User: Here are a 77-residue minibinder and its target, a GST C-terminal domain-containing protein from Alphaproteobacteria.

Target: MNNGVYRAGFATTQQAYEDAFDQLFDALDTLEARLGRSRYLLGDRVTEADWRLFTTLVRFDAVYHGHFKTNLHRIEDYPNLSNYVRDLYQVAGVAETVSLWHIKQHYYVSQRTINPTQIVPKGGEPDFARAHDRDHVTLRAAG

Starting design: GFREFLRLYKKFAKKYGFEDLFEMTKPSLEEAYKYGPDYLSEEDFEMILAFLENVEESHPEYKSDARKAIKILRRMR

Modelled complex:
């Protein structure tokens, strides 16, 4: 997943970019469908897999969508993925670890190959504090 | 080896409702085997590991096979 945004963003050929782009959004579609039937990636309990995915998802709309040209959808366009991000963001102690200002500065200022003007976009920041609906997602029986 | 890992991972994914994520992660696993560990993202590694550890803990009949798959996966790091 995270490799896919970097492969798209640093691609030097159109075909390499389009291949990475397609693989990325196929993966997001898979995760979107799964999170429609499971609160967390593996079921009803948070694991390290959820926190690793969270780090990619919180950066996606503010940075990856524009900076790496992964612009088919925003995470905010996915009902389940967007609510999943908000669910994890709202776990006690997590919001304090997320600074979109520092994240945007890091990517847009430091990666001059992609962003030579070092201009930091003003928008692209979701409201991670708005309500989510994940408390009512139930695990479906395997099958 | 890698082929045995894929066989075990696929078998467990089919039995325990993880086929969607098996198919999602398979390309990265193949790239990591062929080209090196940087091709396997932390996200994919942690997701596969968490699944296999659940198989090991929850299904005694597959404990040995799950441990074998976990060992192979960790060598791909």
């Amino acid at each position: 997943m995270n490799n896919g945004v970097y492969r798209a963003g640093f691609a030097t050929t159109q075909q390499a970019y389009e291949d990475a782009f397609d693989q990325l959004f196929d993966a997001l579609d898979t995760l979107e469908a799964r999170l429609g039937r499971s609160r967390y990636l593996l079921g009803d309990r948070v694991t390290e897999a959820d926190w690793r995915l969270f780090t990619t998802l919180v950066r996606f709309d503010a940075v990856y969508h524009g900076h790496f040209k992964t612009n088919l959808h925003r995470i905010e366009d996915y009902p389940n993925l967007s609510n999943y991000v908000r669910d994890l963001y709202q776990v006690a102690g997590v919001a304090e670890t997320v600074s979109l200002w520092h994240i945007k500065q890091h990517y847009y200022v430091s990666q001059r190959t992609i962003n030579p003007t070092q201009i930091v976009p003003k928008g692209g920041e979701p409201d991670f504090a708005r309500a989510h609906d994940r408390d009512h997602v139930t695990l479906r029986a395997a099958g | 080896g890698f082929r045995e890992f894929l066989r075990l991972y696929k078998k467990f994914a089919k039995k325990y409702g993880f086929e969607d994520l098996f198919e999602m992660t398979k390309p990265s696993l193949e790239e990591a085997y062929k080209y090196g560990p940087d091709y396997l993202s932390e996200e994919d590694f942690e997701m596969i590991l968490a699944f296999l550890e659940n198989v090991e803990e929850s299904h005694p009949e597959y404990k040995s096979d799950a441990r074998k798959a976990i060992k192979i996966l960790r060598r791909m790091r």

How does the binder sit?

Advisor: Every structure and outcome here is a computed prediction, with no assay behind it. From binder helix 2, F18 rests against target R34 and L42, L21 against R34, and M24 against A27, T30 and L31. Binder D20 forms salt bridges with target R34 and R37, and E31 with R7. The following loop meets target N3 through Y39 and S41. On helix 3, E43 nestles among target M1, N2, R52 and L53, while E46, M47 and A50 cover a patch including target L41, L42, E48 and A49.

User: What does S41L do?

Advisor: It ranks far worse than the start. The small, polar serine lies against target N3, and with leucine there the binder cannot be placed reliably. This spot may lack room for a branched, greasy side chain.

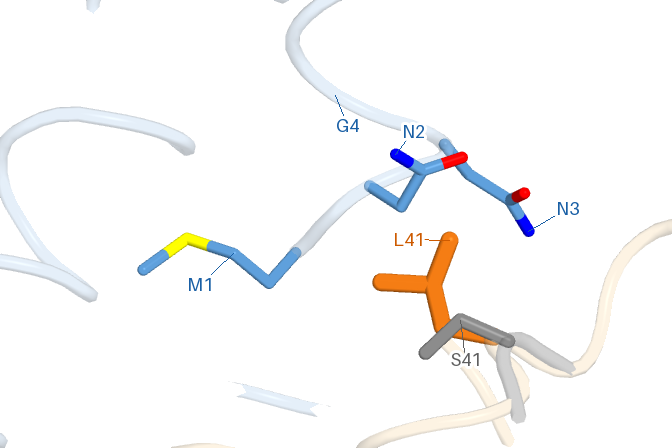
S41L laid onto the earlier pose near target M1, N2, N3 and G4, with the old side chain gray, the new one orange and target residues blue. Dashes in these pictures mark polar contacts in a single prediction; the text goes by what most predictions agree on, which may be fewer bonds.

User: And E46R, on helix 3?

Advisor: Predicted affinity falls. Glutamate lies along target E48, A49 and R52. Arginine trades that for a salt bridge with E48, and binder A50 loses target L42. The new charge pair apparently fails to repay the lost packing, perhaps because it also puts a positive charge near R52.

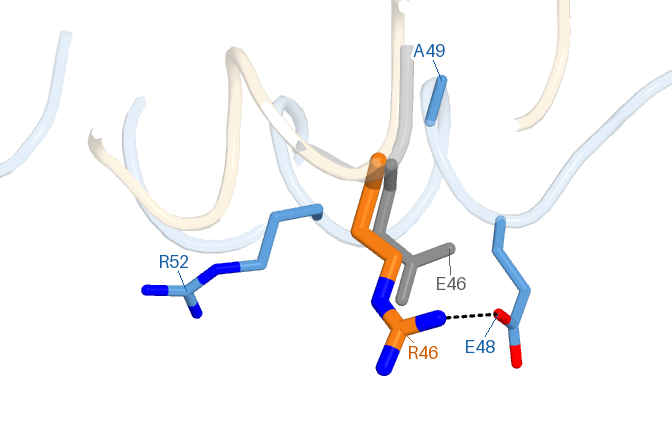
E46R with target E48, A49 and R52.

User: How about Y39E, in the loop?

Advisor: This mutation is expected to hurt. Tyrosine's backbone hydrogen-bonds to target N3, whereas glutamate only grazes it. Binder E43 also loses target L53, and M47 loses L41, suggesting that a change in the loop can shift helix 3.

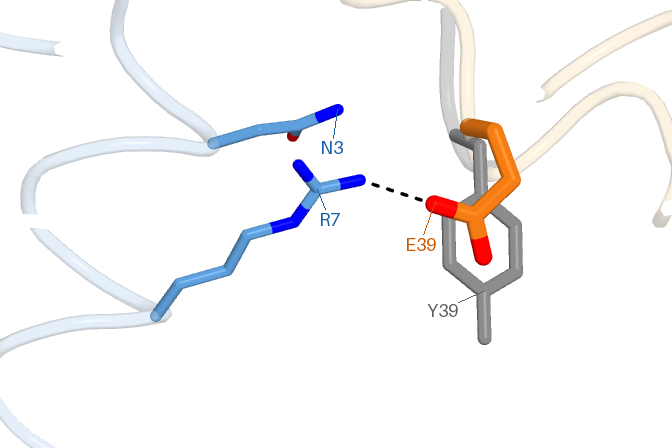
Y39E with target N3 and R7.

User: What happens with K63A, on helix 4?

Advisor: It ranks better and becomes the current lead. Neither lysine nor alanine keeps in touch with the target, so contacts don't explain the gain. Alanine favors helices and may steady the binder's fold.

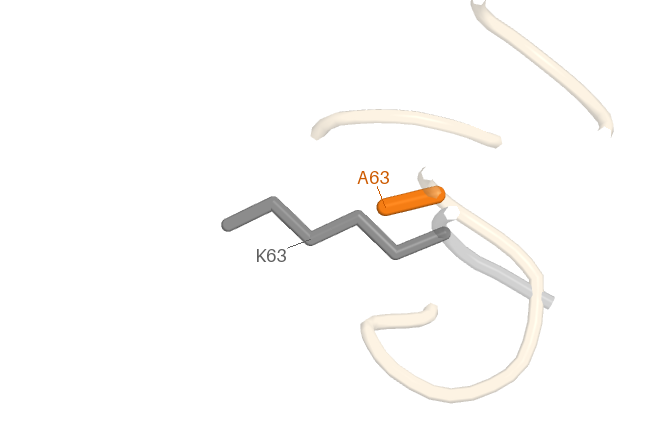
K63A, with no target residue close enough to draw.

User: What about L40P, in the loop?

Advisor: Predicted affinity falls sharply relative to the current lead. Leucine only brushes target N3, proline loses even that, and the backbone hydrogen bond from binder D38 to N3 disappears. Replacing the leucine may alter the loop's shape, especially with a residue as rigid as proline.

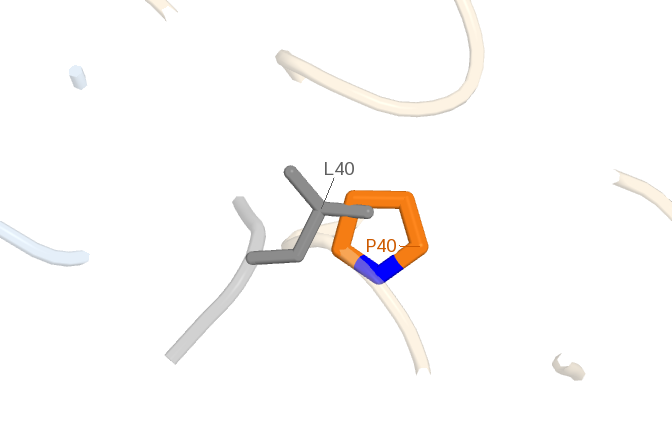
L40P, with no target residue near enough to show.

User: How does E31K/Y39N/E46D fare?

Advisor: It ranks far worse. In the current lead, E31 pairs with target R7, Y39 bonds to N3 through its backbone, and E46 lies against E48 and R52. The variant has no dependable binding position. Lysine facing arginine could repel, but the mutations come together and none can be singled out.

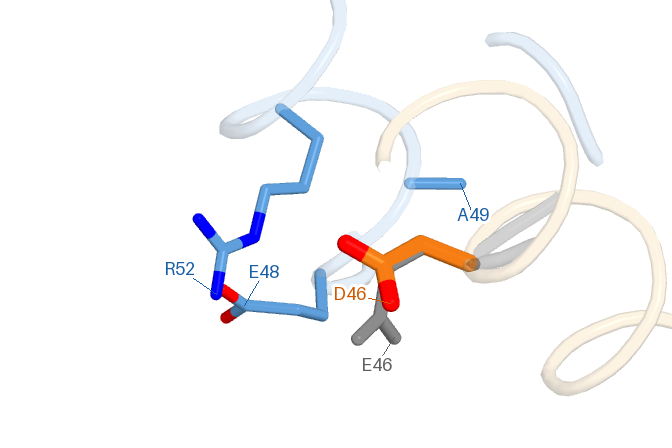
E46D laid onto the earlier pose, with target E48, A49 and R52.

User: And D20I, on helix 2?

Advisor: This is expected to hurt badly. Aspartate forms salt bridges with target R34 and R37, which isoleucine cannot do, and the prediction no longer settles on a pose. Those arginines seem to need an acidic partner.

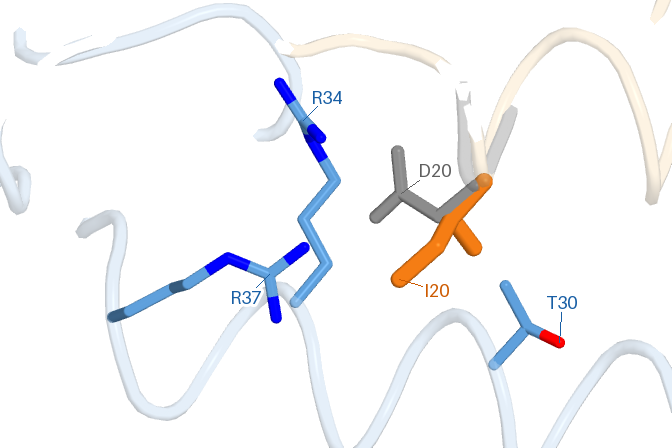
D20I laid onto the earlier pose, with target T30, R34 and R37.

User: What does F18Y do on the same helix?

Advisor: Predicted affinity rises, and the current lead becomes F18Y/K63A. Tyrosine keeps phenylalanine's fit against target R34 and L42 and adds a hydrogen bond to the L42 backbone. Binder A50 also picks up target T47. The likely advantage is a polar tip that finds a partner while the ring stays in place.

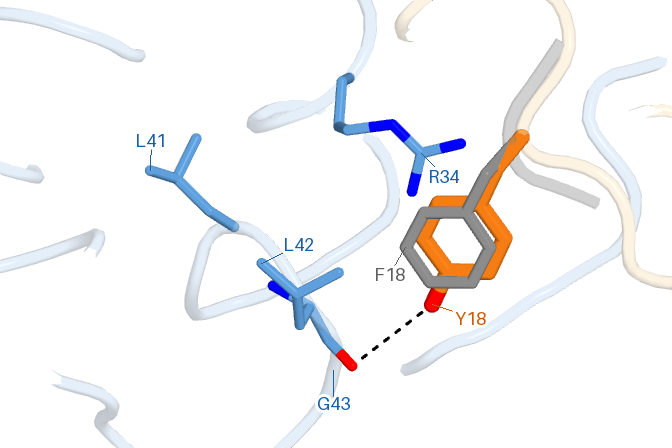
F18Y with target R34, L41, L42 and G43.

User: How about D38Q/L40E/E43T?

Advisor: The variant ranks worse. D38's backbone bond to target N3 fades to a glancing contact, and position 40 still only skims N3. E43 hydrogen-bonds to target T56 and the N2 backbone; the shorter threonine instead bonds to the R52 backbone and touches R52 and L53. Binder S41 swaps its N3 contact for a bond to N2, and M47 loses target L41. A weaker hold on the target's N-terminus is plausible, though no one mutation can be blamed.

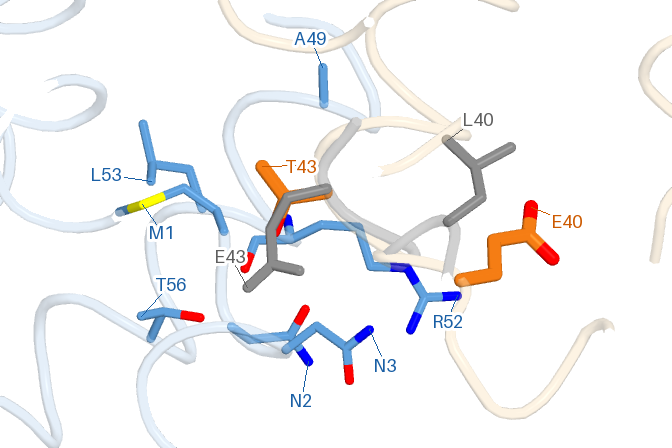
E43T and L40E with target M1, N2, N3, A49, R52, L53 and T56.

User: And L40R on its own?

Advisor: Predicted affinity falls steeply. Where leucine hardly reaches target N3, arginine makes a backbone hydrogen bond to it, but binder S41 loses N3 and E46 loses target E48. Together with the proline result, this suggests that leucine matters for positioning its neighbors.

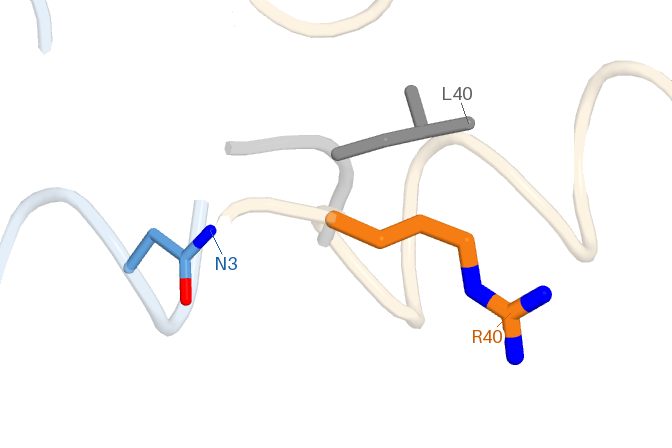
L40R beside target N3.

User: What comes of A50L, on helix 3?

Advisor: It ranks far below the current lead. Alanine sits against target L42 and T47, while leucine meets E48 and A49 instead. Binder E46 loses target A49, and F51 loses L42. The extra bulk probably pushes the helix out of a close fit.

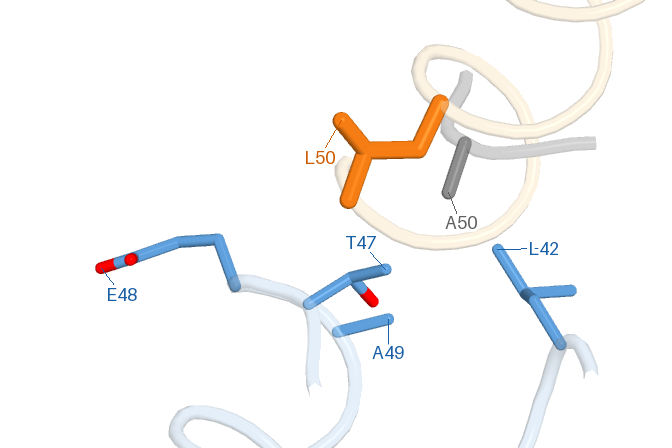
A50L with target L42, T47, E48 and A49.

User: What about Y9W/E31M/E46Y?

Advisor: The combination is expected to help, and all three mutations join F18Y/K63A in the current lead. Position 9, on helix 1, has no lasting target contact before or after. Methionine at 31 gives up the salt bridge with target R7. Tyrosine at 46 loses target A49, but keeps E48 and R52 and adds a hydrogen bond to R52. An uncharged ring may suit that oppositely charged pair, although no variant isolates its contribution.

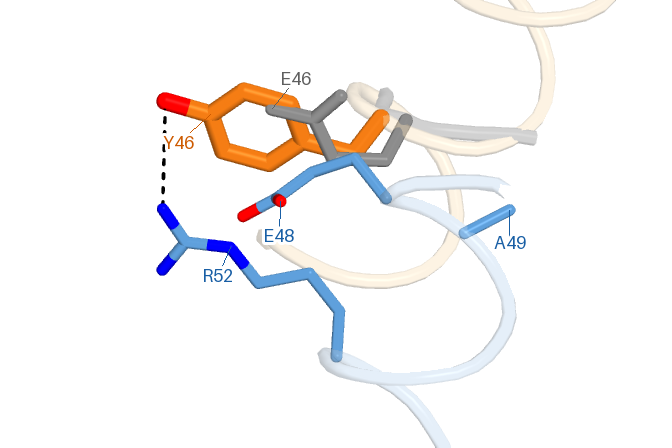
E46Y with target E48, A49 and R52.

User: How does M24L/T25D/Y39E do?

Advisor: It ranks far worse, and no trustworthy complex emerges. In the current lead, M24 lies across target A27, T30 and L31, T25 has no regular target partner, and Y39 just brushes N3. Y39E was already unfavorable alone, but each mutation's share here is unknown.

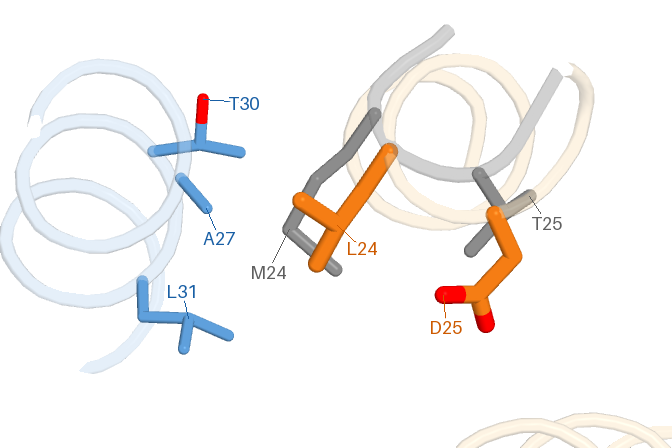
M24L and T25D with target A27, T30 and L31.

User: And M24L/E43Y/M47T?

Advisor: Predicted affinity falls a long way. Leucine at 24 retains target A27 but loses T30 and L31. Tyrosine at 43 moves to target L41 and L53, giving up glutamate's bonds to N2 and T56. Threonine at 47 makes only faint contacts where methionine rests on target A49, and binder D38 loses its bond to N3. The methionines' flexible reach and glutamate's hydrogen bonding may all matter, but this variant cannot separate them.

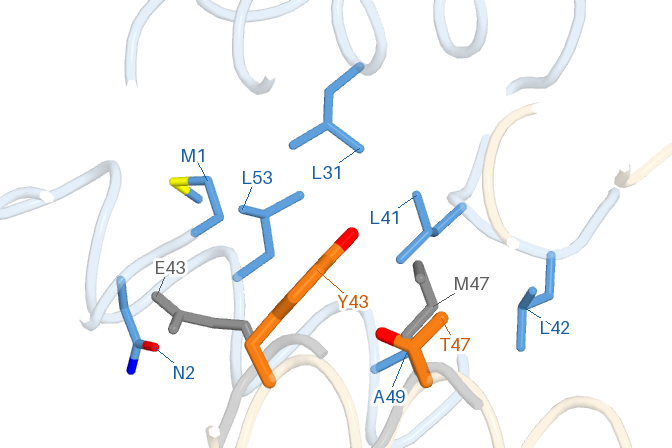
E43Y and M47T with target M1, N2, L31, L41, L42, A49 and L53.

User: What does R3E do, on helix 1?

Advisor: It ranks about the same and is not carried forward. Neither residue holds a contact with the target, which fits the lack of effect from reversing the charge.

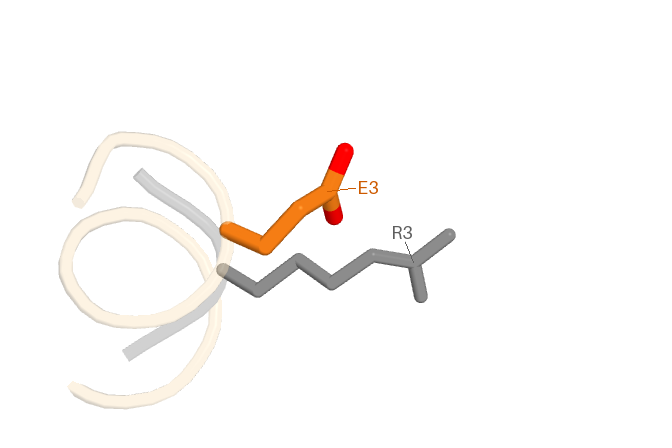
R3E, with no target residue close enough to draw.

User: How about Y18W/D20W/A50L?

Advisor: These mutations are expected to hurt greatly. Y18's bond to the target L42 backbone, D20's salt bridges with R34 and R37, and A50's fit against T47 give way to an uncertain placement. Losing the aspartate and enlarging the alanine were each costly alone, so this says little about tryptophan at 18.

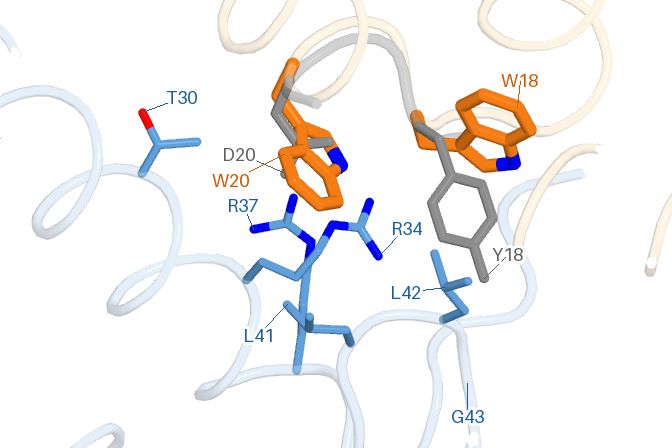
D20W and Y18W laid onto the earlier pose, with target T30, R34, R37, L41, L42 and G43.

User: And D65E, on helix 4?

Advisor: Predicted affinity is essentially unchanged, so the current lead stays. The side chain lengthens and keeps its charge, and neither version engages the target consistently.

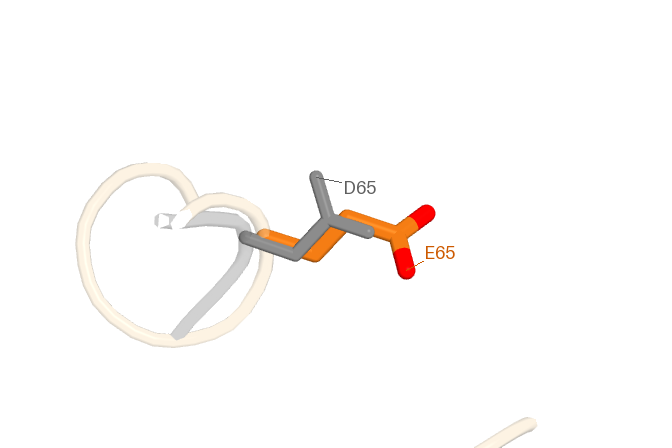
D65E, with no target residue near enough to show.

User: What happens with Y18H?

Advisor: It ranks far worse. Histidine still touches target R34 and now hydrogen-bonds to it, but loses both the packing against L42 and the bond to its backbone. Phenylalanine and tyrosine each reach L42, so the smaller, more polar ring probably cannot span the site.

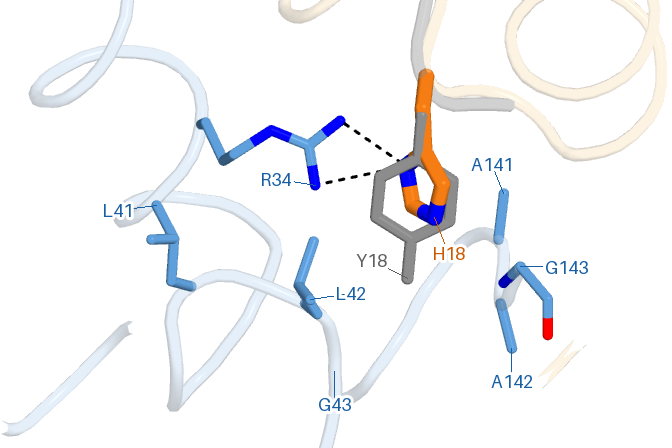
Y18H with target R34, L41, L42, G43, A141, A142 and G143.

User: Which design comes out best overall?

Advisor: Y9W/F18Y/E31M/E46Y/K63A, which ranks far better than the start and has a confidently predicted interface.

Final design: GFREFLRLWKKFAKKYGYEDLFEMTKPSLEMAYKYGPDYLSEEDFYMILAFLENVEESHPEYASDARKAIKILRRMR

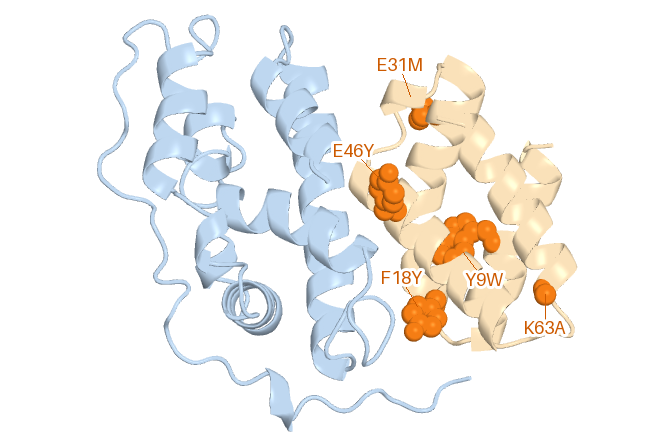
The whole final complex, with the target pale blue, the binder pale orange and side chains that differ from the start as orange spheres.

User: So what does this target want from a binder?

Advisor: On helix 2, the predictions favor tyrosine at 18 to span target R34 and L42, and an acid at 20 to pair with R34 and R37. L21 adds packing against R34, and methionine at 24 covers target A27, T30 and L31, though it was only replaced in combinations.

In the loop, they favor keeping Y39, L40 and a small polar residue at 41, which appear to hold the binder against the target's N-terminus.

On helix 3, the favored design has glutamate at 43 bonding to target N2 and T56, and E42 pairing with R52. Tyrosine at 46 lies against target E48 and R52, methionine at 47 against A49, a small residue at 50 against T47, and F51 against L42. The evidence for 43, 47 and tyrosine at 46 comes from combined mutations only.

The predictions argue against histidine at 18, a hydrophobe at 20, glutamate at 39, proline or arginine at 40, bulk at 41 or 50, and arginine at 46. On this surface, a new hydrogen bond or salt bridge is expected to help mainly when the surrounding packing survives.